User: The target is an NAD(P)-binding domain-containing protein from Sordariomycetes.

Target sequence: MSTVLVAGGTGSIGRAIVEALVEQGKFKVTVLGRKSNAELEERLGARVIATDYGTVDGLVSILEENKVDTVISALGGLAPPDAEKALIHAAEASSVTRRFIPSVFGVKYRPEYA

Starting nanobody, numbered sequentially: QVQLVESGGGLVQAGGSLRLSCAASGSIPRIFVMGWYRQAPGKQRELVAAINSKSVINYADSVKGRFTLSRDNAKNTVYLQMNSLKPEDTAVYYCNVHSDKDYWGQGTQVTVSS

The two are predicted to dock like this:
């Protein structure tokens, strides 16, 4: 089974993505968020790794140690500045990560994207 | 550390049934996916069936309708009921627990004779 990591997976949009992936049962799902606790993990059915997105190297370590094939970004306006940029760099540097899906939030508001 | 013990493999005629068991022990993670993979000689290891922490079960298309995965949470044990066995099901069956890493059993041989 492929491992999918959802960054911002504890926020409203990210949680919906996590819940949909877990309900399909076809993926190993890992979540990045600001905090982790047992009740949140049990509700989601997925591990939550706490991160501040502080360094590219720290993010690379998370991706490689968890064998993350695909990163989905659900980072929103409450994410630290440059968090998605750092995550993109980490996904590019990761030896195991093959795919990055950027934040879909902007795509929903721009009909000219087809 | 997680230890996995498989049992229930053997030789069976085509059309027959076998039941595999895998018991997990040690420091078992709170959130994990557990199930079975198989590997025939000269082929890559492939998913057979897995169950996640929300009790969602994923079956390989080749076994759907013939195999049933179940779990006894009190014993941290999964069972694979294999019915209508075919020679193509001949493989080493490996128990797997996936969380922060993958844990594997030693494997149990299933041989289906025509």

Model: Every verdict on binding is a prediction from a modeled interface, with structures and outcomes computed rather than measured.

User: The first round makes Asn58→Arg and Ser99→Gly in the nanobody. Asn58 rests against target Lys26, and Ser99 grazes target Arg47. What happens?

Model: The pair is predicted to be deleterious, so the starting design remains the incumbent. Arg58 adds a hydrogen bond to the Lys26 backbone, but Gly99 makes no lasting contact and binder Tyr37 loses its bond to target Met1. Either replacement could be responsible.

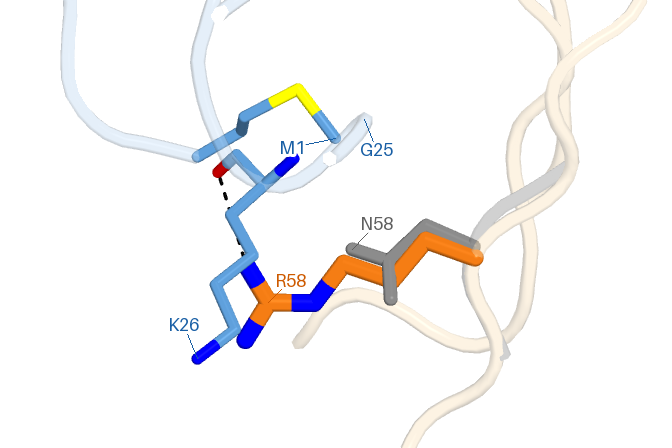
Asn58→Arg near target Met1, Gly25 and Lys26, with the old side chain gray, the new orange and target residues blue. Throughout, dashed lines are the polar contacts of just the one model drawn; the description keeps to bonds found in a majority of the models.

User: What about Ile31→Tyr in CDR1? The isoleucine touches target Glu41, Gly45 and Ala46.

Model: It is predicted to be neutral, and the incumbent stays. Tyr31 trades Gly45 for target Arg47, apparently an even exchange.

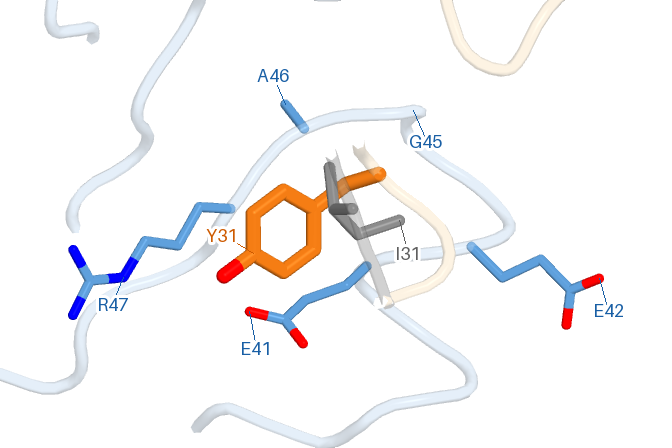
Ile31→Tyr beside target Glu41, Gly45, Ala46 and Arg47.

User: Next come His98→Asp and Ser99→Thr in CDR3. His98 lies against target Lys28, while Ser99 brushes target Arg47.

Model: Together they are predicted to boost binding and are carried forward. Asp98 forms a salt bridge with Lys28, which also hydrogen-bonds to the Thr99 backbone. Pairing opposite charges plausibly helps, though neither replacement is tested alone.

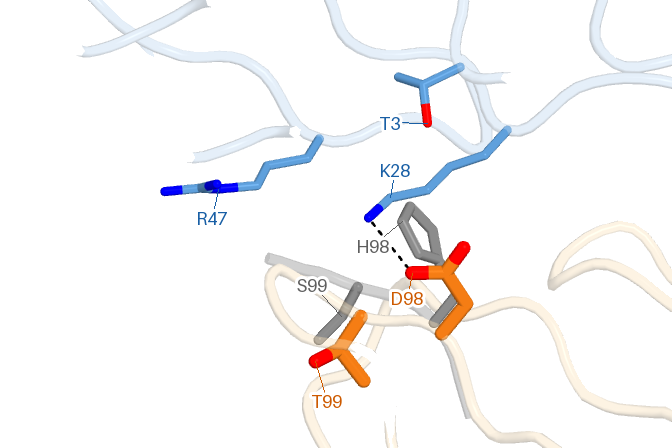
His98→Asp and Ser99→Thr with target Thr3, Lys28 and Arg47.

User: How does Pro29→Arg fare? This CDR1 proline has no consistent target contact.

Model: The variant is expected to be a stronger binder and becomes the incumbent. Arg29 forms a salt bridge with Glu41 on a target helix. Binder Phe32 also takes over from Ile31 against target Glu41 and Gly45, so the gain may reflect both charge and a rearranged loop.

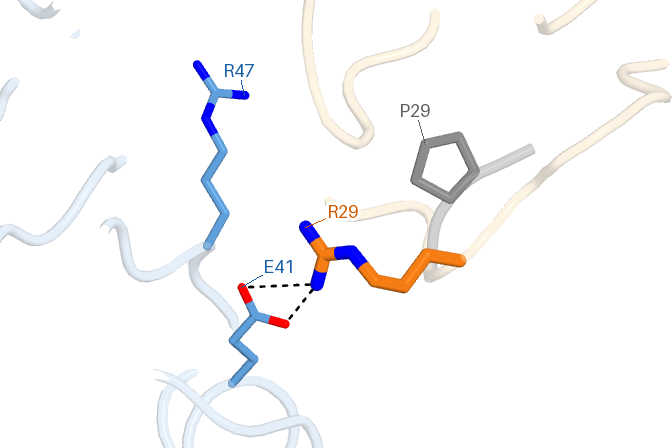
Pro29→Arg near target Glu41 and Arg47.

User: And Asn52→Leu with Thr99→Tyr? Asn52 in CDR2 hydrogen-bonds to the backbone of target Val22, and the Thr99 backbone now bonds to target Arg47.

Model: These are predicted to diminish binding sharply and are dropped. The complex cannot be modeled reliably, leaving the new contacts unknown. Leucine's side chain cannot hydrogen-bond, which is one possible cause.

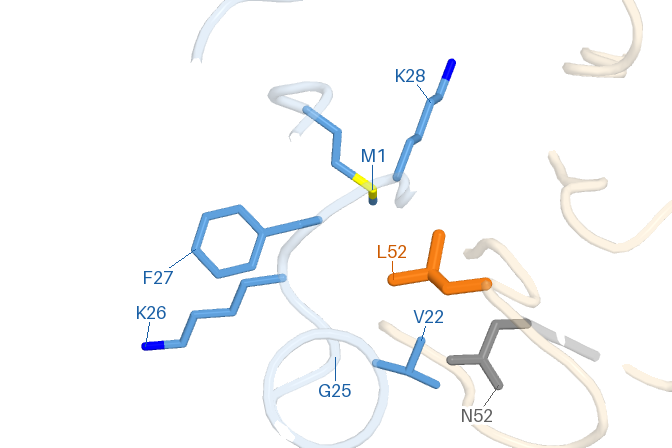
Asn52→Leu near target Val22, Gly25 and Phe27.

User: What follows from Arg29→Met and Asn96→Leu? Arg29 pairs with target Glu41, and Asn96 hydrogen-bonds to target Lys28.

Model: A weaker binder is expected, so the incumbent holds. Neither new side chain keeps a steady contact, suggesting that nonpolar groups substitute poorly beside these charged partners.

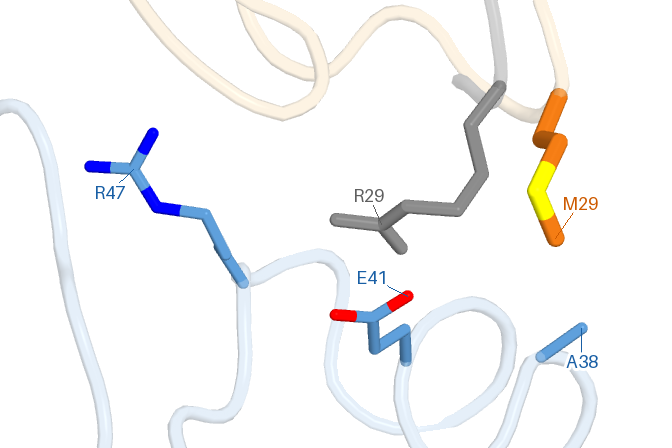
Arg29→Met with target Ala38, Glu41 and Arg47.

User: Consider Val33→Trp and Thr99→Lys. Val33 in CDR1 only skims target Met1 and Lys28, while Thr99 has its backbone bond to target Arg47.

Model: This round is predicted to be beneficial, and both replacements join the incumbent. Trp33 spreads across target Met1, Gly25, Phe27 and Lys28 and hydrogen-bonds to the Phe27 backbone, whereas Lys99 scarcely reaches Arg47. Binder Arg30 takes over from Arg29 in bridging to target Glu41, and framework contacts with Met1 disappear. The large indole probably fills space that valine leaves empty, although its effect is not isolated.

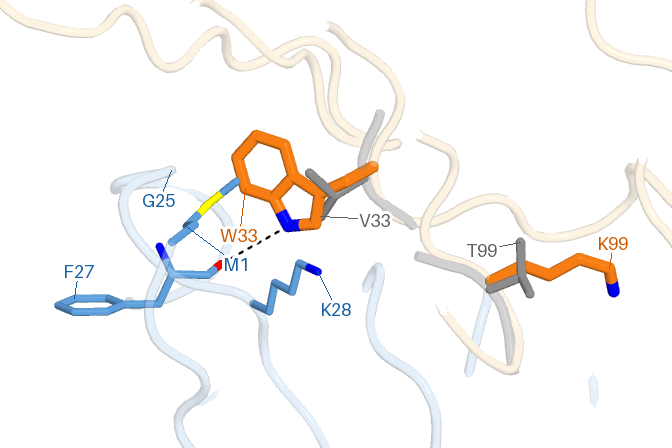
Val33→Trp and Thr99→Lys with target Met1, Gly25, Phe27 and Lys28.

User: What of Asn52→Ser and Asn96→Lys? Asn52 still bonds to target Val22, but Asn96 now has no regular partner.

Model: The combination is predicted to be strongly deleterious and is set aside. Neither new residue engages the target, and binder Trp33 loses its packing against target Phe27 and Lys28. Serine may be too short to reach the Val22 backbone.

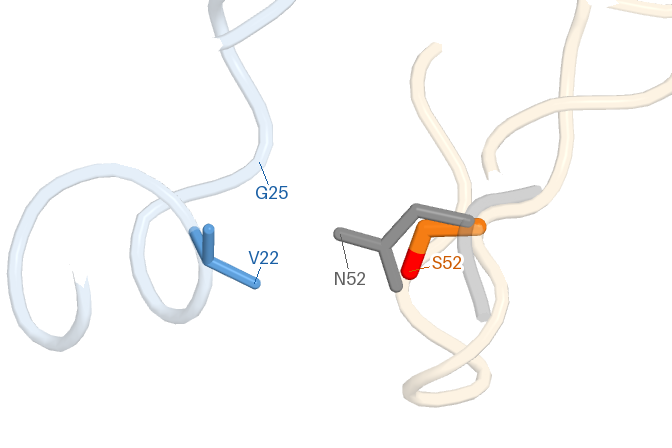
Asn52→Ser beside target Val22 and Gly25.

User: Next is Phe32→Asp alone. The ring lies across target Glu41, Gly45, Ala46 and Arg47.

Model: A much weaker binder is expected, so Phe32 stays. Asp32 only grazes Gly45 and Arg47. The likely cost is the lost aromatic surface, perhaps compounded by a negative charge near Glu41.

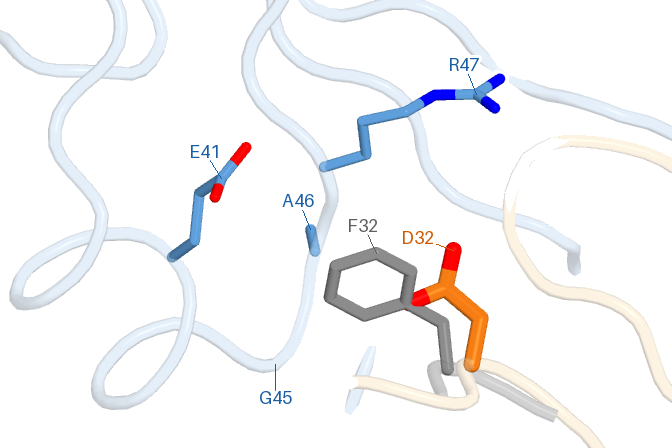
Phe32→Asp with target Glu41, Gly45, Ala46 and Arg47.

User: How about Phe32→Tyr on that same patch, together with Lys99→Tyr, where the lysine brushes target Arg47?

Model: They are predicted to diminish binding, and neither is kept. The Tyr99 backbone bonds to Arg47, but Tyr32 lacks the contact with target Glu41, and binder Arg30 leaves target Ala38. The added hydroxyl at 32 may fit poorly, though Tyr99 could contribute.

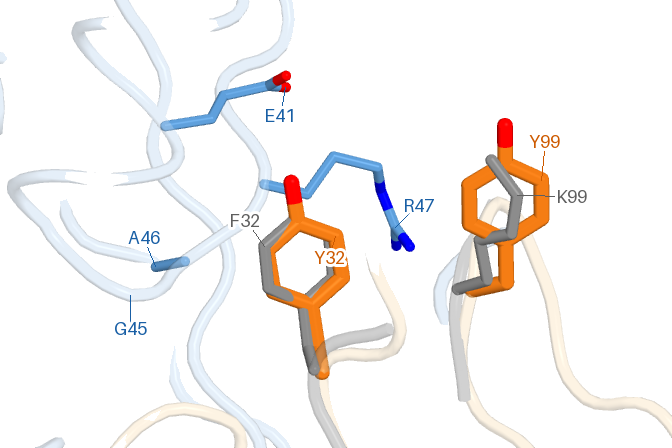
Phe32→Tyr and Lys99→Tyr near target Glu41, Gly45, Ala46 and Arg47.

User: And Phe32→Met with Lys54→Trp? Phe32 covers that patch, while Lys54 touches target Val22 and hydrogen-bonds to the backbones of target Glu42 and Arg43.

Model: Binding is predicted to diminish greatly, leaving the incumbent in place. No trustworthy binding arrangement emerges. Lysine's amine suits the exposed carbonyls at a helix end, so losing it along with the phenyl ring may remove important anchors.

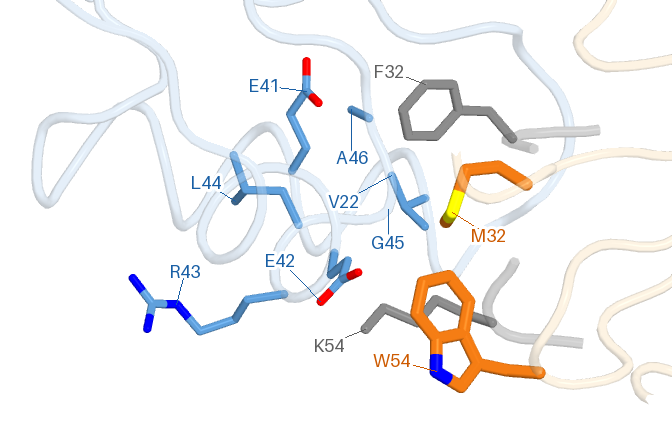
Lys54→Trp and Phe32→Met, overlaid on the earlier pose, near target Val22 and Glu41 through Ala46.

User: What do Arg30→Lys and Asn58→Leu do? Arg30 lies along target Ala38, Glu41 and Glu42, with a salt bridge to Glu41. Asn58 skims target Met1, Gly25 and Lys26.

Model: The result is expected to be a far weaker binder and is discarded. Its placement is too uncertain for contacts to explain why. Lysine keeps the charge, so arginine's reach and shape may matter, or Leu58 may be at fault.

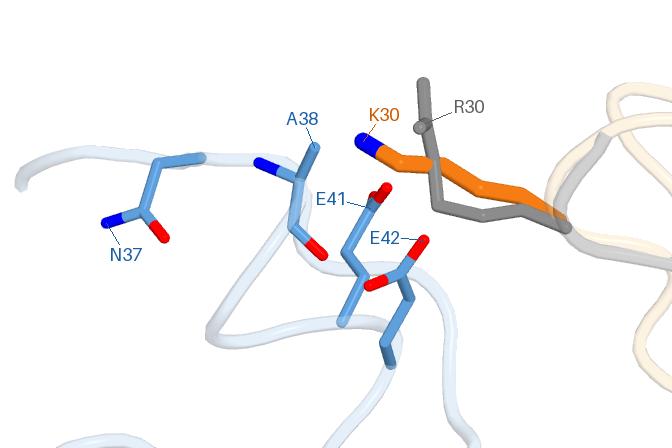
Arg30→Lys, overlaid on the earlier pose, beside target Ala38, Glu41 and Glu42.

User: Then take Arg30→Ser and Asp98→Arg. Arg30 has those same helix contacts, and Asp98 rests against target Lys28.

Model: This pair is predicted to be highly deleterious and is not adopted. There is no dependable model of its contacts. Plausibly, serine gives up the salt bridge while Arg98 repels Lys28.

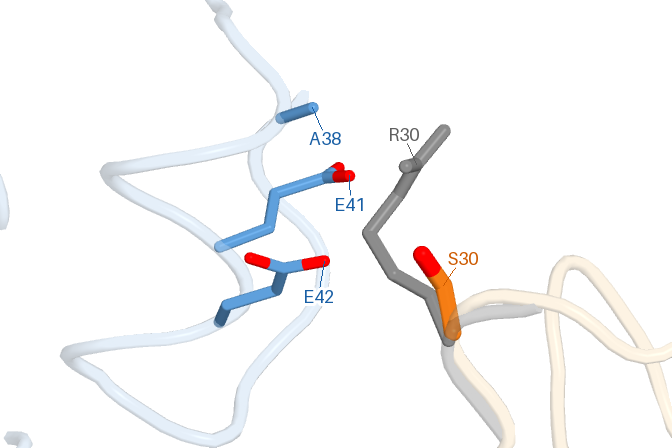
Arg30→Ser, overlaid on the earlier pose, near target Ala38, Glu41 and Glu42.

User: What about Arg30→Pro with Trp33→Phe? Arg30 sits on the target helix, and Trp33 covers target Met1, Gly25, Phe27 and Lys28.

Model: The incumbent stays, as these are predicted to diminish binding steeply. Pro30 has no stable contact, Phe33 retains only Lys28, and binder Lys54 loses its hydrogen bonds. Proline lacks the charge and phenylalanine the indole NH, so both may contribute.

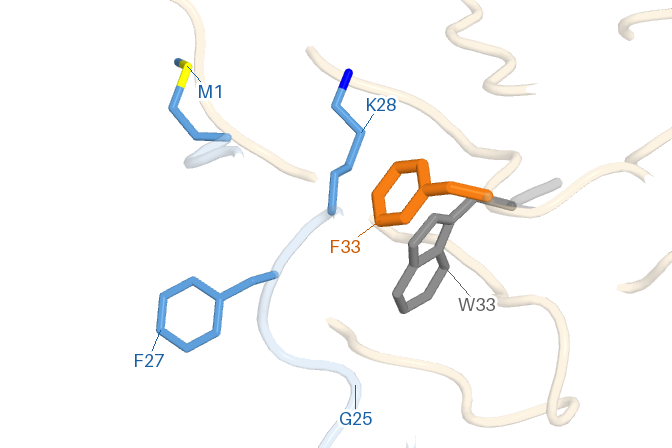
Trp33→Phe with target Met1, Gly25, Phe27 and Lys28.

User: How does Ser53→Glu in CDR2 fare? The serine just reaches target Gly45.

Model: It is predicted to be deleterious, so Ser53 remains. Glu53 makes only glancing contact with target Glu41, Glu42 and Gly45, and the neighboring acids probably repel it.

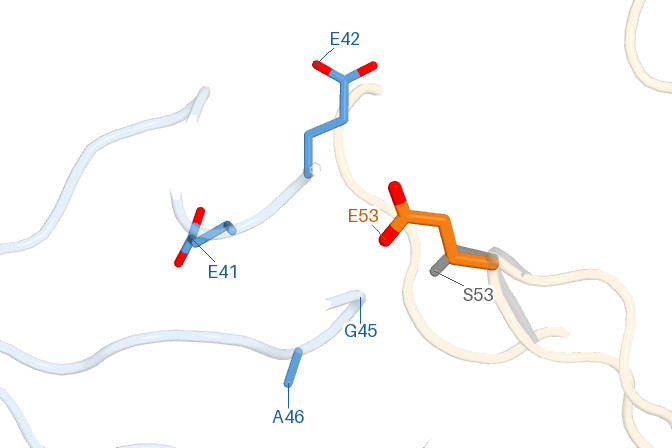
Ser53→Glu near target Glu41, Glu42 and Gly45.

User: And Asp100→Asn with Asp102→Glu in CDR3? The Asp100 backbone bonds to target Arg47, and Asp102 forms a salt bridge with target Lys28.

Model: The predicted effect is neutral, and the incumbent stands. Asn100 preserves the backbone bond, while Glu102 pairs with both Lys28 and target Lys67. The added bridge may bring little because water competes for surface charges.

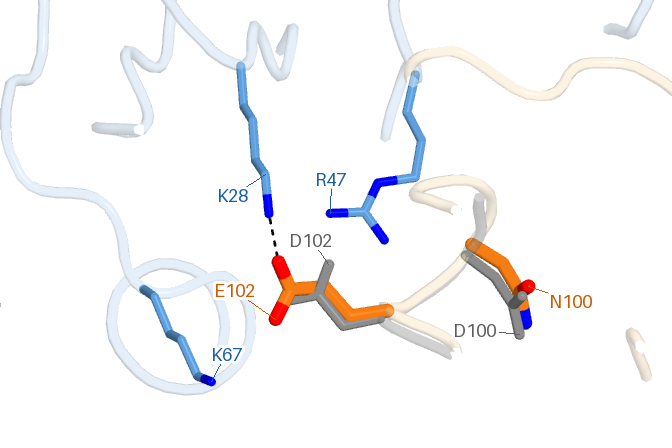
Asp100→Asn and Asp102→Glu with target Lys28, Arg47 and Lys67.

User: Which design comes out best, and what does this target want?

Model: The best carries Pro29→Arg, Val33→Trp, His98→Asp and Ser99→Lys. Its interface is confidently modeled, and it is expected to be a far stronger binder than the start.

Final sequence: QVQLVESGGGLVQAGGSLRLSCAASGSIRRIFWMGWYRQAPGKQRELVAAINSKSVINYADSVKGRFTLSRDNAKNTVYLQMNSLKPEDTAVYYCNVDKDKDYWGQGTQVTVSS

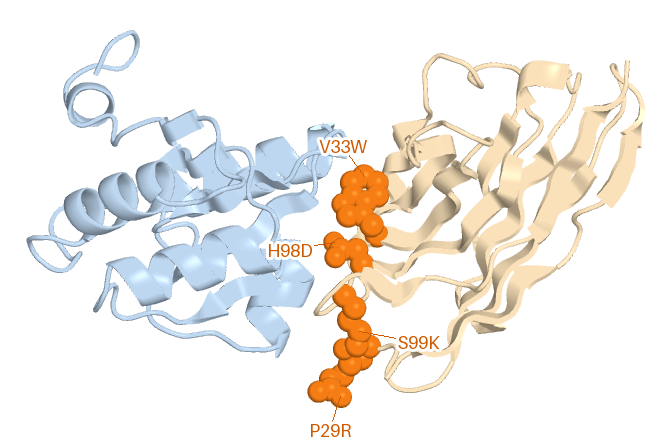
The final complex, with the target pale blue, the binder pale orange and side chains that differ from the start as orange spheres.

The predictions favor an aromatic center in CDR1, with Phe32 over target Glu41 and Gly45 through Arg47, and Trp33 against the target loop around Phe27. Toward the acidic target helix they favor arginines at binder positions 29 and 30, with Arg30 holding the final salt bridge. In CDR2, Asn52 and Lys54 donate hydrogen bonds to the target backbone, while Val56 rests on target Glu23 and Gly25. Near target Lys28, they favor acidic side chains at binder positions 98 and 102.

The clearest things to avoid are acids at binder positions 32 and 53, each tested alone. The predictions also disfavor replacing Arg30, Asn52 or Lys54, shrinking Trp33, or making position 98 positive, though that evidence comes from paired replacements and is less certain.